# Tuning a nanobody against a bacterial PH domain protein

The target is a PH domain-containing protein from a Myxococcales bacterium, or possibly one domain of it.

Target sequence: MKKPAPSKPDIRDWIAILEDIRVQQDNAPMAQELERCSFVDAREISGVRWLKLKPPPSLYGQKQAEAALREAGARLFGGFDVEFVKPDPLPEADEPDDLHS

Starting nanobody: QVQLVETGGGSVQAGDSLTLSCAASERISSIFLLGWYRQVPGKEREPVAALYVRIGITNYADSVEGRFTISRDNAKNTMYLRMSSLKPEDTAVYYCAAALKDSSGTLKLYWGQGTQVTVSS

Here is the predicted structure of the unmutated complex.
């Protein structure tokens, strides 16, 4: 076997997925966009690797981003799923004057 | 190229405390993760503690939660792992790691060379 059994889920899964998108899918622009997500969690449930990401609002619900993640995850792990956490709105700011807080 | 150097490893007795340090060769910005991993011979390198810098969350392996604390000093460009109530099963080579973008903008995980921690009964 080229690789040993996968280690416990962690940020290394996320980094491997980004590299797959960049190199195997030849899609560096999508990888660059996806690097704007925050890594929240990784789990393995019943043999399925699972990633939880918090995307910027522009990527939330974007089907192309989800498809790239699922293609990479399927190639790397076989059983794979991803969840986008809804980005937090800025409840006290009606304009973009407080993006830094 | 950034280089990470761990120090502070050594031999101690069960119940002792030990603090590991990880210094970077240059100031690091745009950090996604600062973390500590450990490896016992014959096993995979496993996560111990992580600081997810962009979202401000720390995470610990179940076996060390409550005993280990990850922190950093940005002025010194140094990360720490404070280990207390050490147990023989904490014996391992400890590696620091940083996830950050390289000069071409690609997210990479950088590793230190490792420092041995040995905990005797």
């Amino acid at each position: 076997m080229k690789k040993p059994a996968p280690s416990k889920p962690d940020i290394r899964d996320w980094i491997a997925i980004l590299e797959d998108i960049r190199v195997q899918q030849d899609n560096a622009p999508m990888a660059q966009e996806l690097e704007r997500c925050s890594f929240v969690d990784a789990r393995e449930i019943s043999g399925v690797r699972w990633l939880k990401l918090k995307p910027p609002p522009s990527l939330y619900g974007q089907k192309q981003a989800e498809a790239a993640l699922r293609e990479a995850g399927a190639r790397l792990f076989g059983g794979f799923d991803v969840e986008f956490v809804k980005p937090d709105p800025l409840p006290e700011a009606d304009e973009p004057d407080d993006l830094h807080s | 190229q950034v280089q990470l150097v761990e120090t502070g490893g050594g031999s101690v007795q069960a119940g002792d405390s030990l603090t590991l340090s990880c210094a970077a060769s240059e100031r690091i910005s745009s950090i996604f993760l600062l973390g500590w991993y450990r490896q016992v011979p014959g096993k995979e390198r496993e996560p111990v503690a992580a600081l997810y810098v962009r979202i401000g969350i720390t995470n610990y392996a179940d076996s060390v939660e409550g005993r280990f604390t990850i922190s950093r000093d940005n002025a010194k460009n140094t990360m720490y792992l404070r280990m207390s109530s050490l147990k023989p099963e904490d014996t391992a080579v400890y590696y620091c790691a940083a996830a950050l973008k390289d000069s071409s903008g690609t997210l990479k995980l950088y590793w230190g060379q490792g420092t041995q921690v040995t905990v005797s009964s």

The site spans a loop and helix from Pro6 to Arg22, then a helix end and strand from Glu35 to Asp41, with Lys54 and Asp98 nearby. Numbering is sequential along each chain, not by an antibody scheme.

Every structure and binding verdict here is predicted, and none is measured. Each mutant is built on the best design so far, the incumbent, and compared with it. We begin with a nanobody that the prediction cannot place reliably on the target.

1. Does L107F make the nanobody a weaker binder? Yes, it is predicted to be weaker. This CDR3 mutation trades a branched side chain for an aromatic ring, but neither version docks convincingly, so contacts cannot explain the drop.

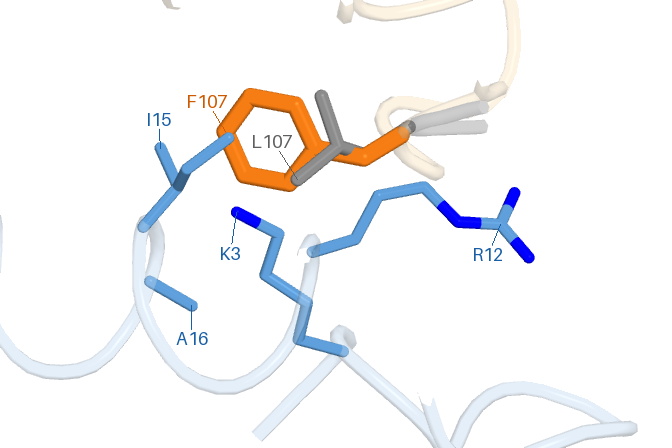
L107F near target Arg12, Ile15 and Ala16, with the old binder laid onto the new pose, the old side chain gray, the new one orange and target residues blue. Each close-up shows one of several predicted models, with close polar atoms joined by dashes; the text counts only contacts that most of the models share.

2. If the budget only covers mutants that improve binding, does L107V qualify? It doesn't; predicted binding goes down. Placement stays uncertain, and leucine now beats both a larger and a smaller hydrophobic residue here.

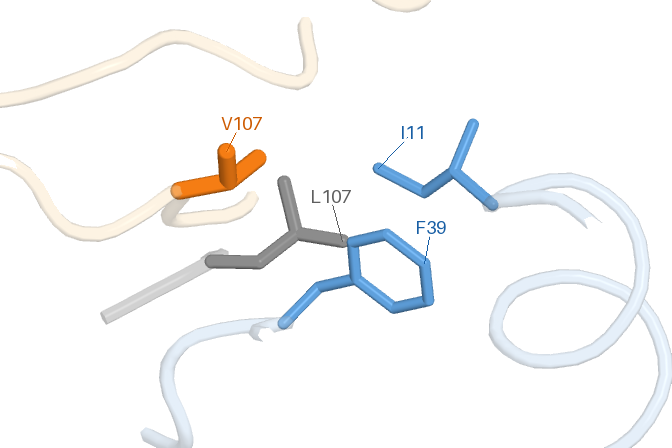
L107V near target Ile11 and Phe39, with the old binder overlaid.

3. Can I order G105F without worrying about losing binding? No, the prediction is a drop. Replacing glycine may cost CDR3 useful flexibility, though there is no dependable pose to check that against.

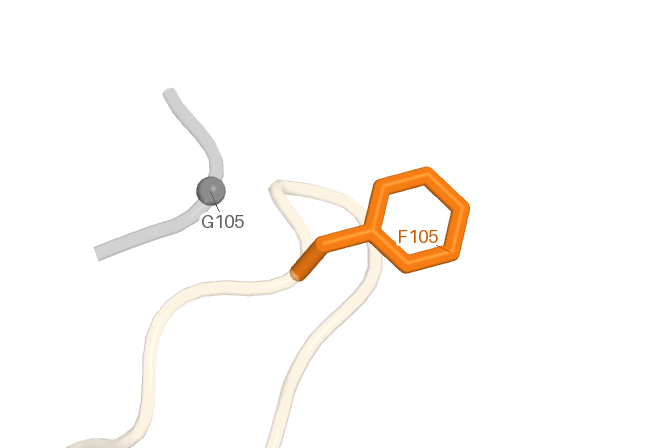
G105F, with no target residue close enough to draw.

4. Does T106V weaken binding? No, computed binding is about the same. Swapping a hydroxyl for a methyl preserves this CDR3 residue's shape and leaves the docking unresolved. The incumbent stays.

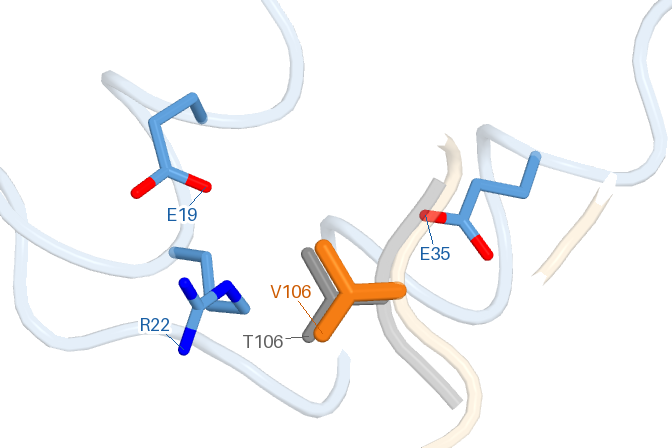
T106V near target Glu19, Arg22 and Glu35.

5. Does L109K earn a place in a budget reserved for improvements? It doesn't; modelled binding falls. A hydrophobic CDR3 residue becomes positively charged, and the nanobody still finds no settled position.

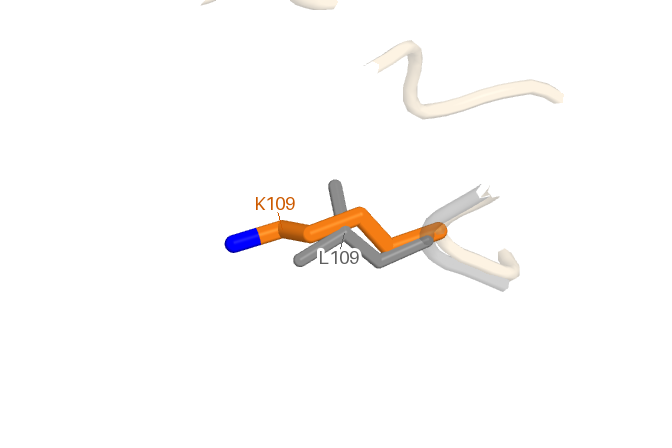
L109K with the old binder overlaid and no target residue close enough to draw.

6. Is F32L/K101R/T106I safe to order? No, binding is expected to drop. CDR1 loses a ring, while CDR3 gains a bulkier positive group and loses a hydroxyl. With no trustworthy pose, I can't divide the blame.

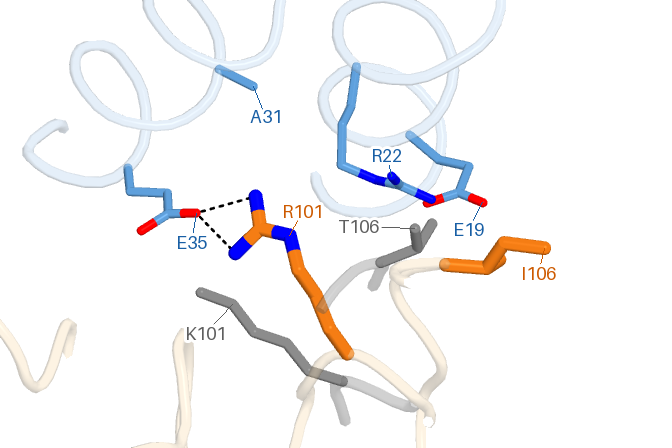
K101R/T106I near target Glu19, Arg22, Ala31 and Glu35.

7. Does I55F/K101S/L109M make a weaker binder? Yes, according to the prediction. It adds a ring to CDR2, and in CDR3 removes a charge and unbranches a side chain. The docking remains too uncertain to explain the loss.

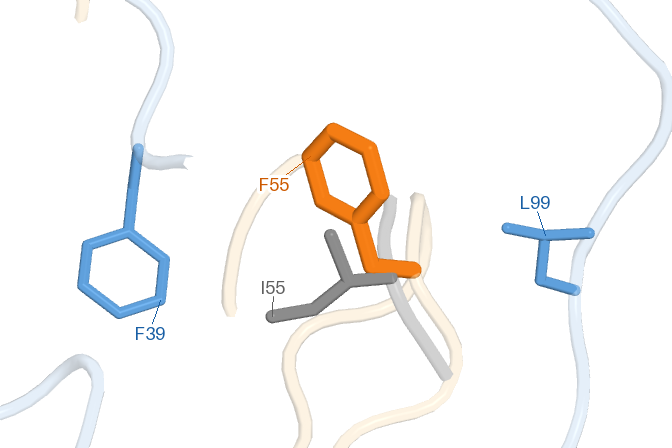
I55F near target Phe39 and Leu99, with the old binder overlaid.

8. Is L109R an improvement worth paying for? It isn't; predicted binding declines, still without a reliable pose. Both positive residues have now lost to leucine at this CDR3 position.

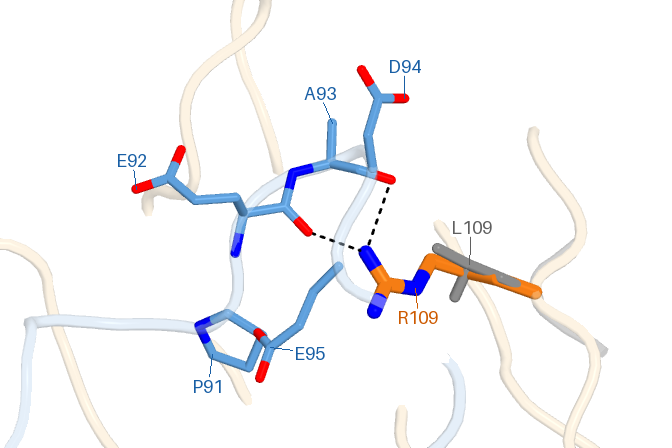
L109R near target Pro91 through Glu95, with the old binder overlaid.

9. Can I order R54I without risking binding? No, modelled binding drops. Trading this CDR2 charge for a hydrophobic group brings no clear docking, and the cause is unknown.

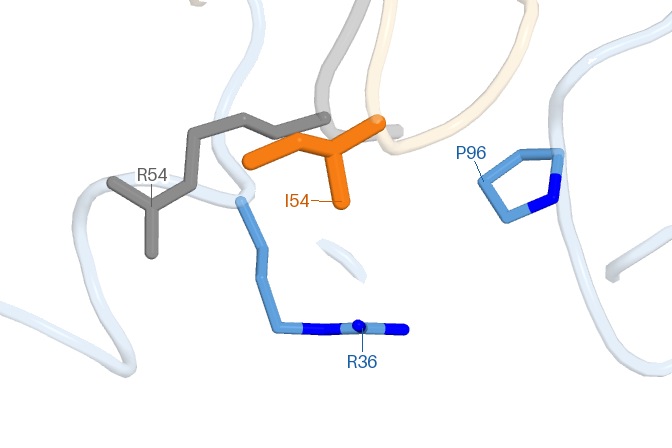
R54I near target Arg36 and Pro96, with the old binder overlaid.

10. Does L33W weaken binding? Yes, the prediction is weaker. Tryptophan may be too bulky for this CDR1 position, but with the complex unresolved, that is a guess.

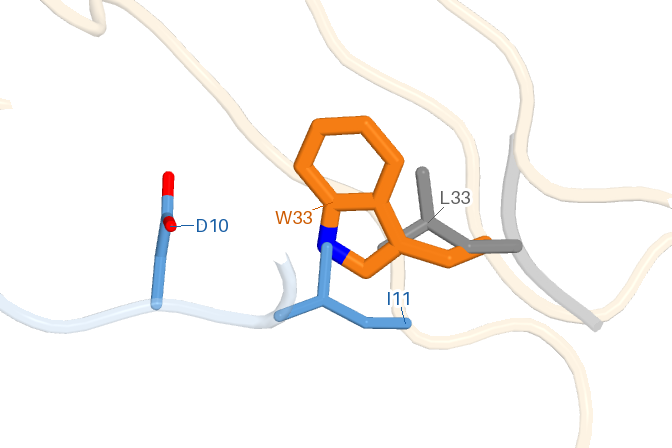
L33W near target Asp10 and Ile11.

11. Does L109P qualify for my improvements-only budget? It doesn't; computed binding goes down, and placement remains doubtful. Proline is uncharged, so charge alone cannot explain the losses at this CDR3 position. Leucine's shape may matter too.

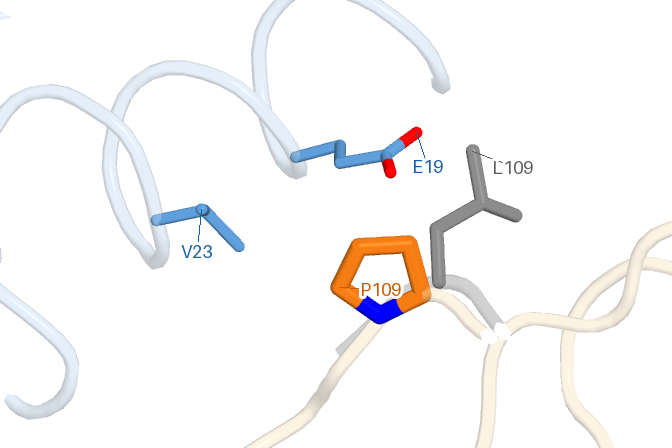
L109P near target Glu19 and Val23, with the old binder overlaid.

12. Can I safely order R54V/L107F/L109F? No, binding is predicted to fall. A hydrophobic swap in CDR2 and two rings in CDR3 yield no credible pose. L107F already lost alone, but the other mutations could contribute. The starting nanobody remains the incumbent.

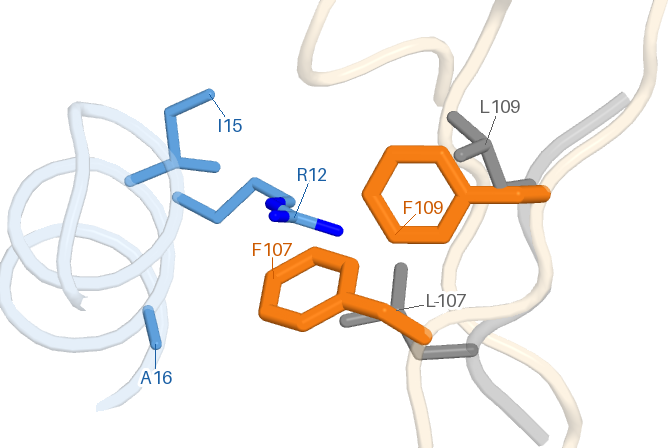
L107F/L109F near target Arg12, Ile15 and Ala16, with the old binder overlaid.

13. Does F32Y make a weaker binder? No, a stronger one in the prediction, and it becomes the incumbent. The previously unplaced nanobody now has a defined pose. In CDR1, Tyr32 rests against target Trp14 and hydrogen-bonds to the backbone of target Glu35. Phenylalanine offers the same ring without the hydroxyl, so that polar anchor plausibly helps settle the complex.

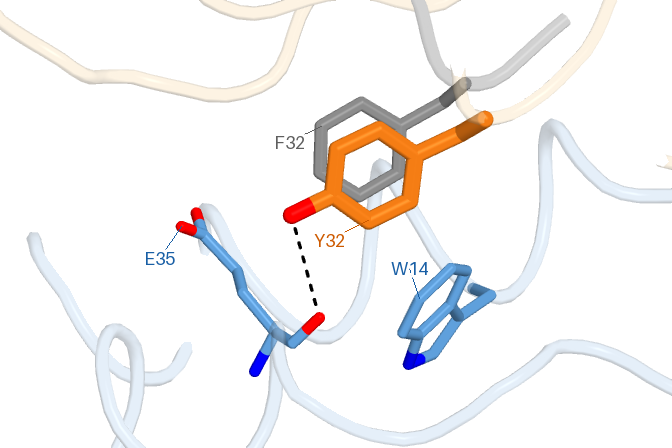
F32Y with target Trp14 and Glu35.

14. Does S30N/Y32F/I55F merit a share of the budget? It doesn't; predicted binding falls sharply. The pose dissolves, taking with it Tyr32's contacts, the backbone hydrogen bond from CDR1 Ser30 to target Asp97, and the packing of CDR2 Ile55 on target Val40. Undoing F32Y is a natural suspect, but either companion mutation could share the blame. The incumbent keeps Tyr32.

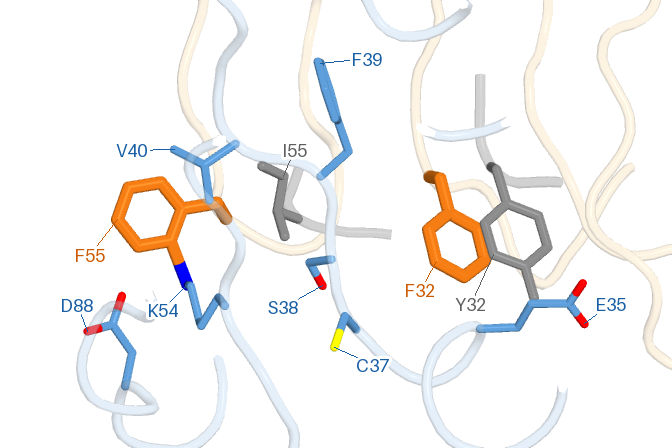
Y32F/I55F near target residues including Glu35, Ser38, Phe39 and Val40.

15. Can I order L33V/Y52S/T106I without fear of losing binding? Yes, predicted binding improves greatly, and all three mutations carry forward. In CDR1, Leu33 packed against target Ile11, while Val33 reaches both Ile11 and Phe39. In CDR2, Tyr52 lay against target Phe39, while Ser52 hydrogen-bonds to its backbone. In CDR3, Thr106 only grazed target Arg22, while Ile106 packs against it, a reasonable match for arginine's long hydrocarbon stem.

The pose also shifts: binder Ile55 gains contact with target Ser38, and Tyr32 loses its hydrogen bond to Glu35. The two smaller side chains may let the nanobody sit closer to the target strand, but no single mutation can claim the gain.

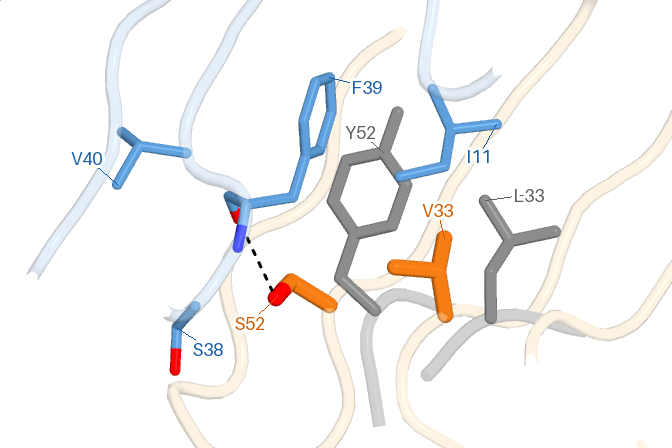
L33V/Y52S with target Ile11, Ser38, Phe39 and Val40.

16. Does A50L weaken binding? No, it is predicted to strengthen it, giving a new incumbent. Ala50 in CDR2 made no consistent contact, whereas Leu50 reaches target Phe39. The longer hydrophobic side chain probably fills space beside the ring that alanine left empty.

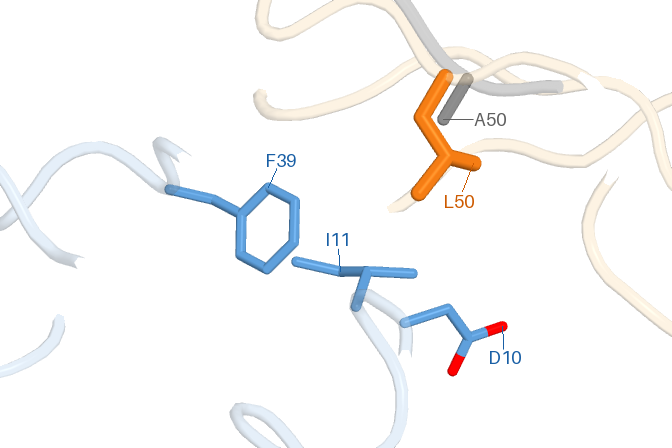
A50L near target Asp10, Ile11 and Phe39.

17. On a budget for improvements only, does V33L qualify? It doesn't; modelled binding goes down. Like valine, leucine at this CDR1 position touches target Ile11 and Phe39, but binder Leu50 loses its contact with Phe39. The extra carbon seems to crowd a shared space, so the incumbent keeps Val33.

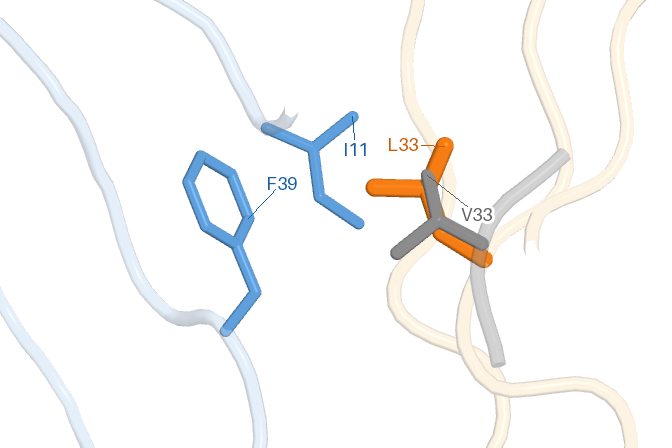
V33L with target Ile11 and Phe39.

The best design overall is mutant 16, carrying F32Y/L33V/A50L/Y52S/T106I. Its predicted binding is far better than the starting nanobody's, although its interface is modelled with only moderate confidence.

Final nanobody: QVQLVETGGGSVQAGDSLTLSCAASERISSIYVLGWYRQVPGKEREPVALLSVRIGITNYADSVEGRFTISRDNAKNTMYLRMSSLKPEDTAVYYCAAALKDSSGILKLYWGQGTQVTVSS

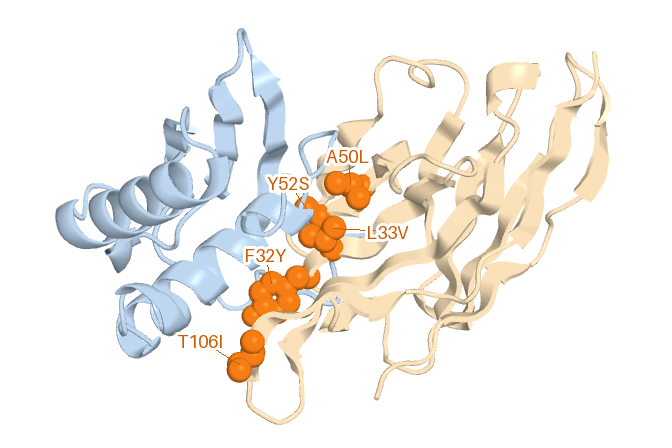
The final complex, with the target pale blue, the binder pale orange and side chains that differ from the start as orange spheres.

So what does this target want? The predictions favor hydrophobic side chains sized to fit together around its Ile11 and Phe39: a compact valine at binder position 33 and a longer leucine at 50. Along the target strand, small polar Ser52 and Asn59 hydrogen-bond to the backbones of Phe39 and Val40, respectively, while Ile55 covers Ser38 and Val40.

On the target's helical face, the predictions favor aromatic and aliphatic packing. Binder Tyr32 meets Trp14, Leu107 meets Trp14, Ile15 and Leu18, Leu109 meets Ile11 and Arg12, and Ile106 meets Arg22. Positively charged binder Lys101 forms a salt bridge with target Glu35.

The framework contributes too, though no mutant tests it. Binder Glu46 pairs with target Lys8, Tyr37 hydrogen-bonds to Asp10, and the Arg45 backbone hydrogen-bonds to Arg12. Binder Pro47 packs against target Lys8 and Asp10, and Trp111 against Arg12.

The predictions argue against anything bulkier than valine at binder position 33, and against returning to phenylalanine at 32. They also disfavor phenylalanine or valine at 107, lysine, arginine or proline at 109, phenylalanine at 105 and isoleucine at 54, though those warnings come from designs without a reliable pose and deserve less weight.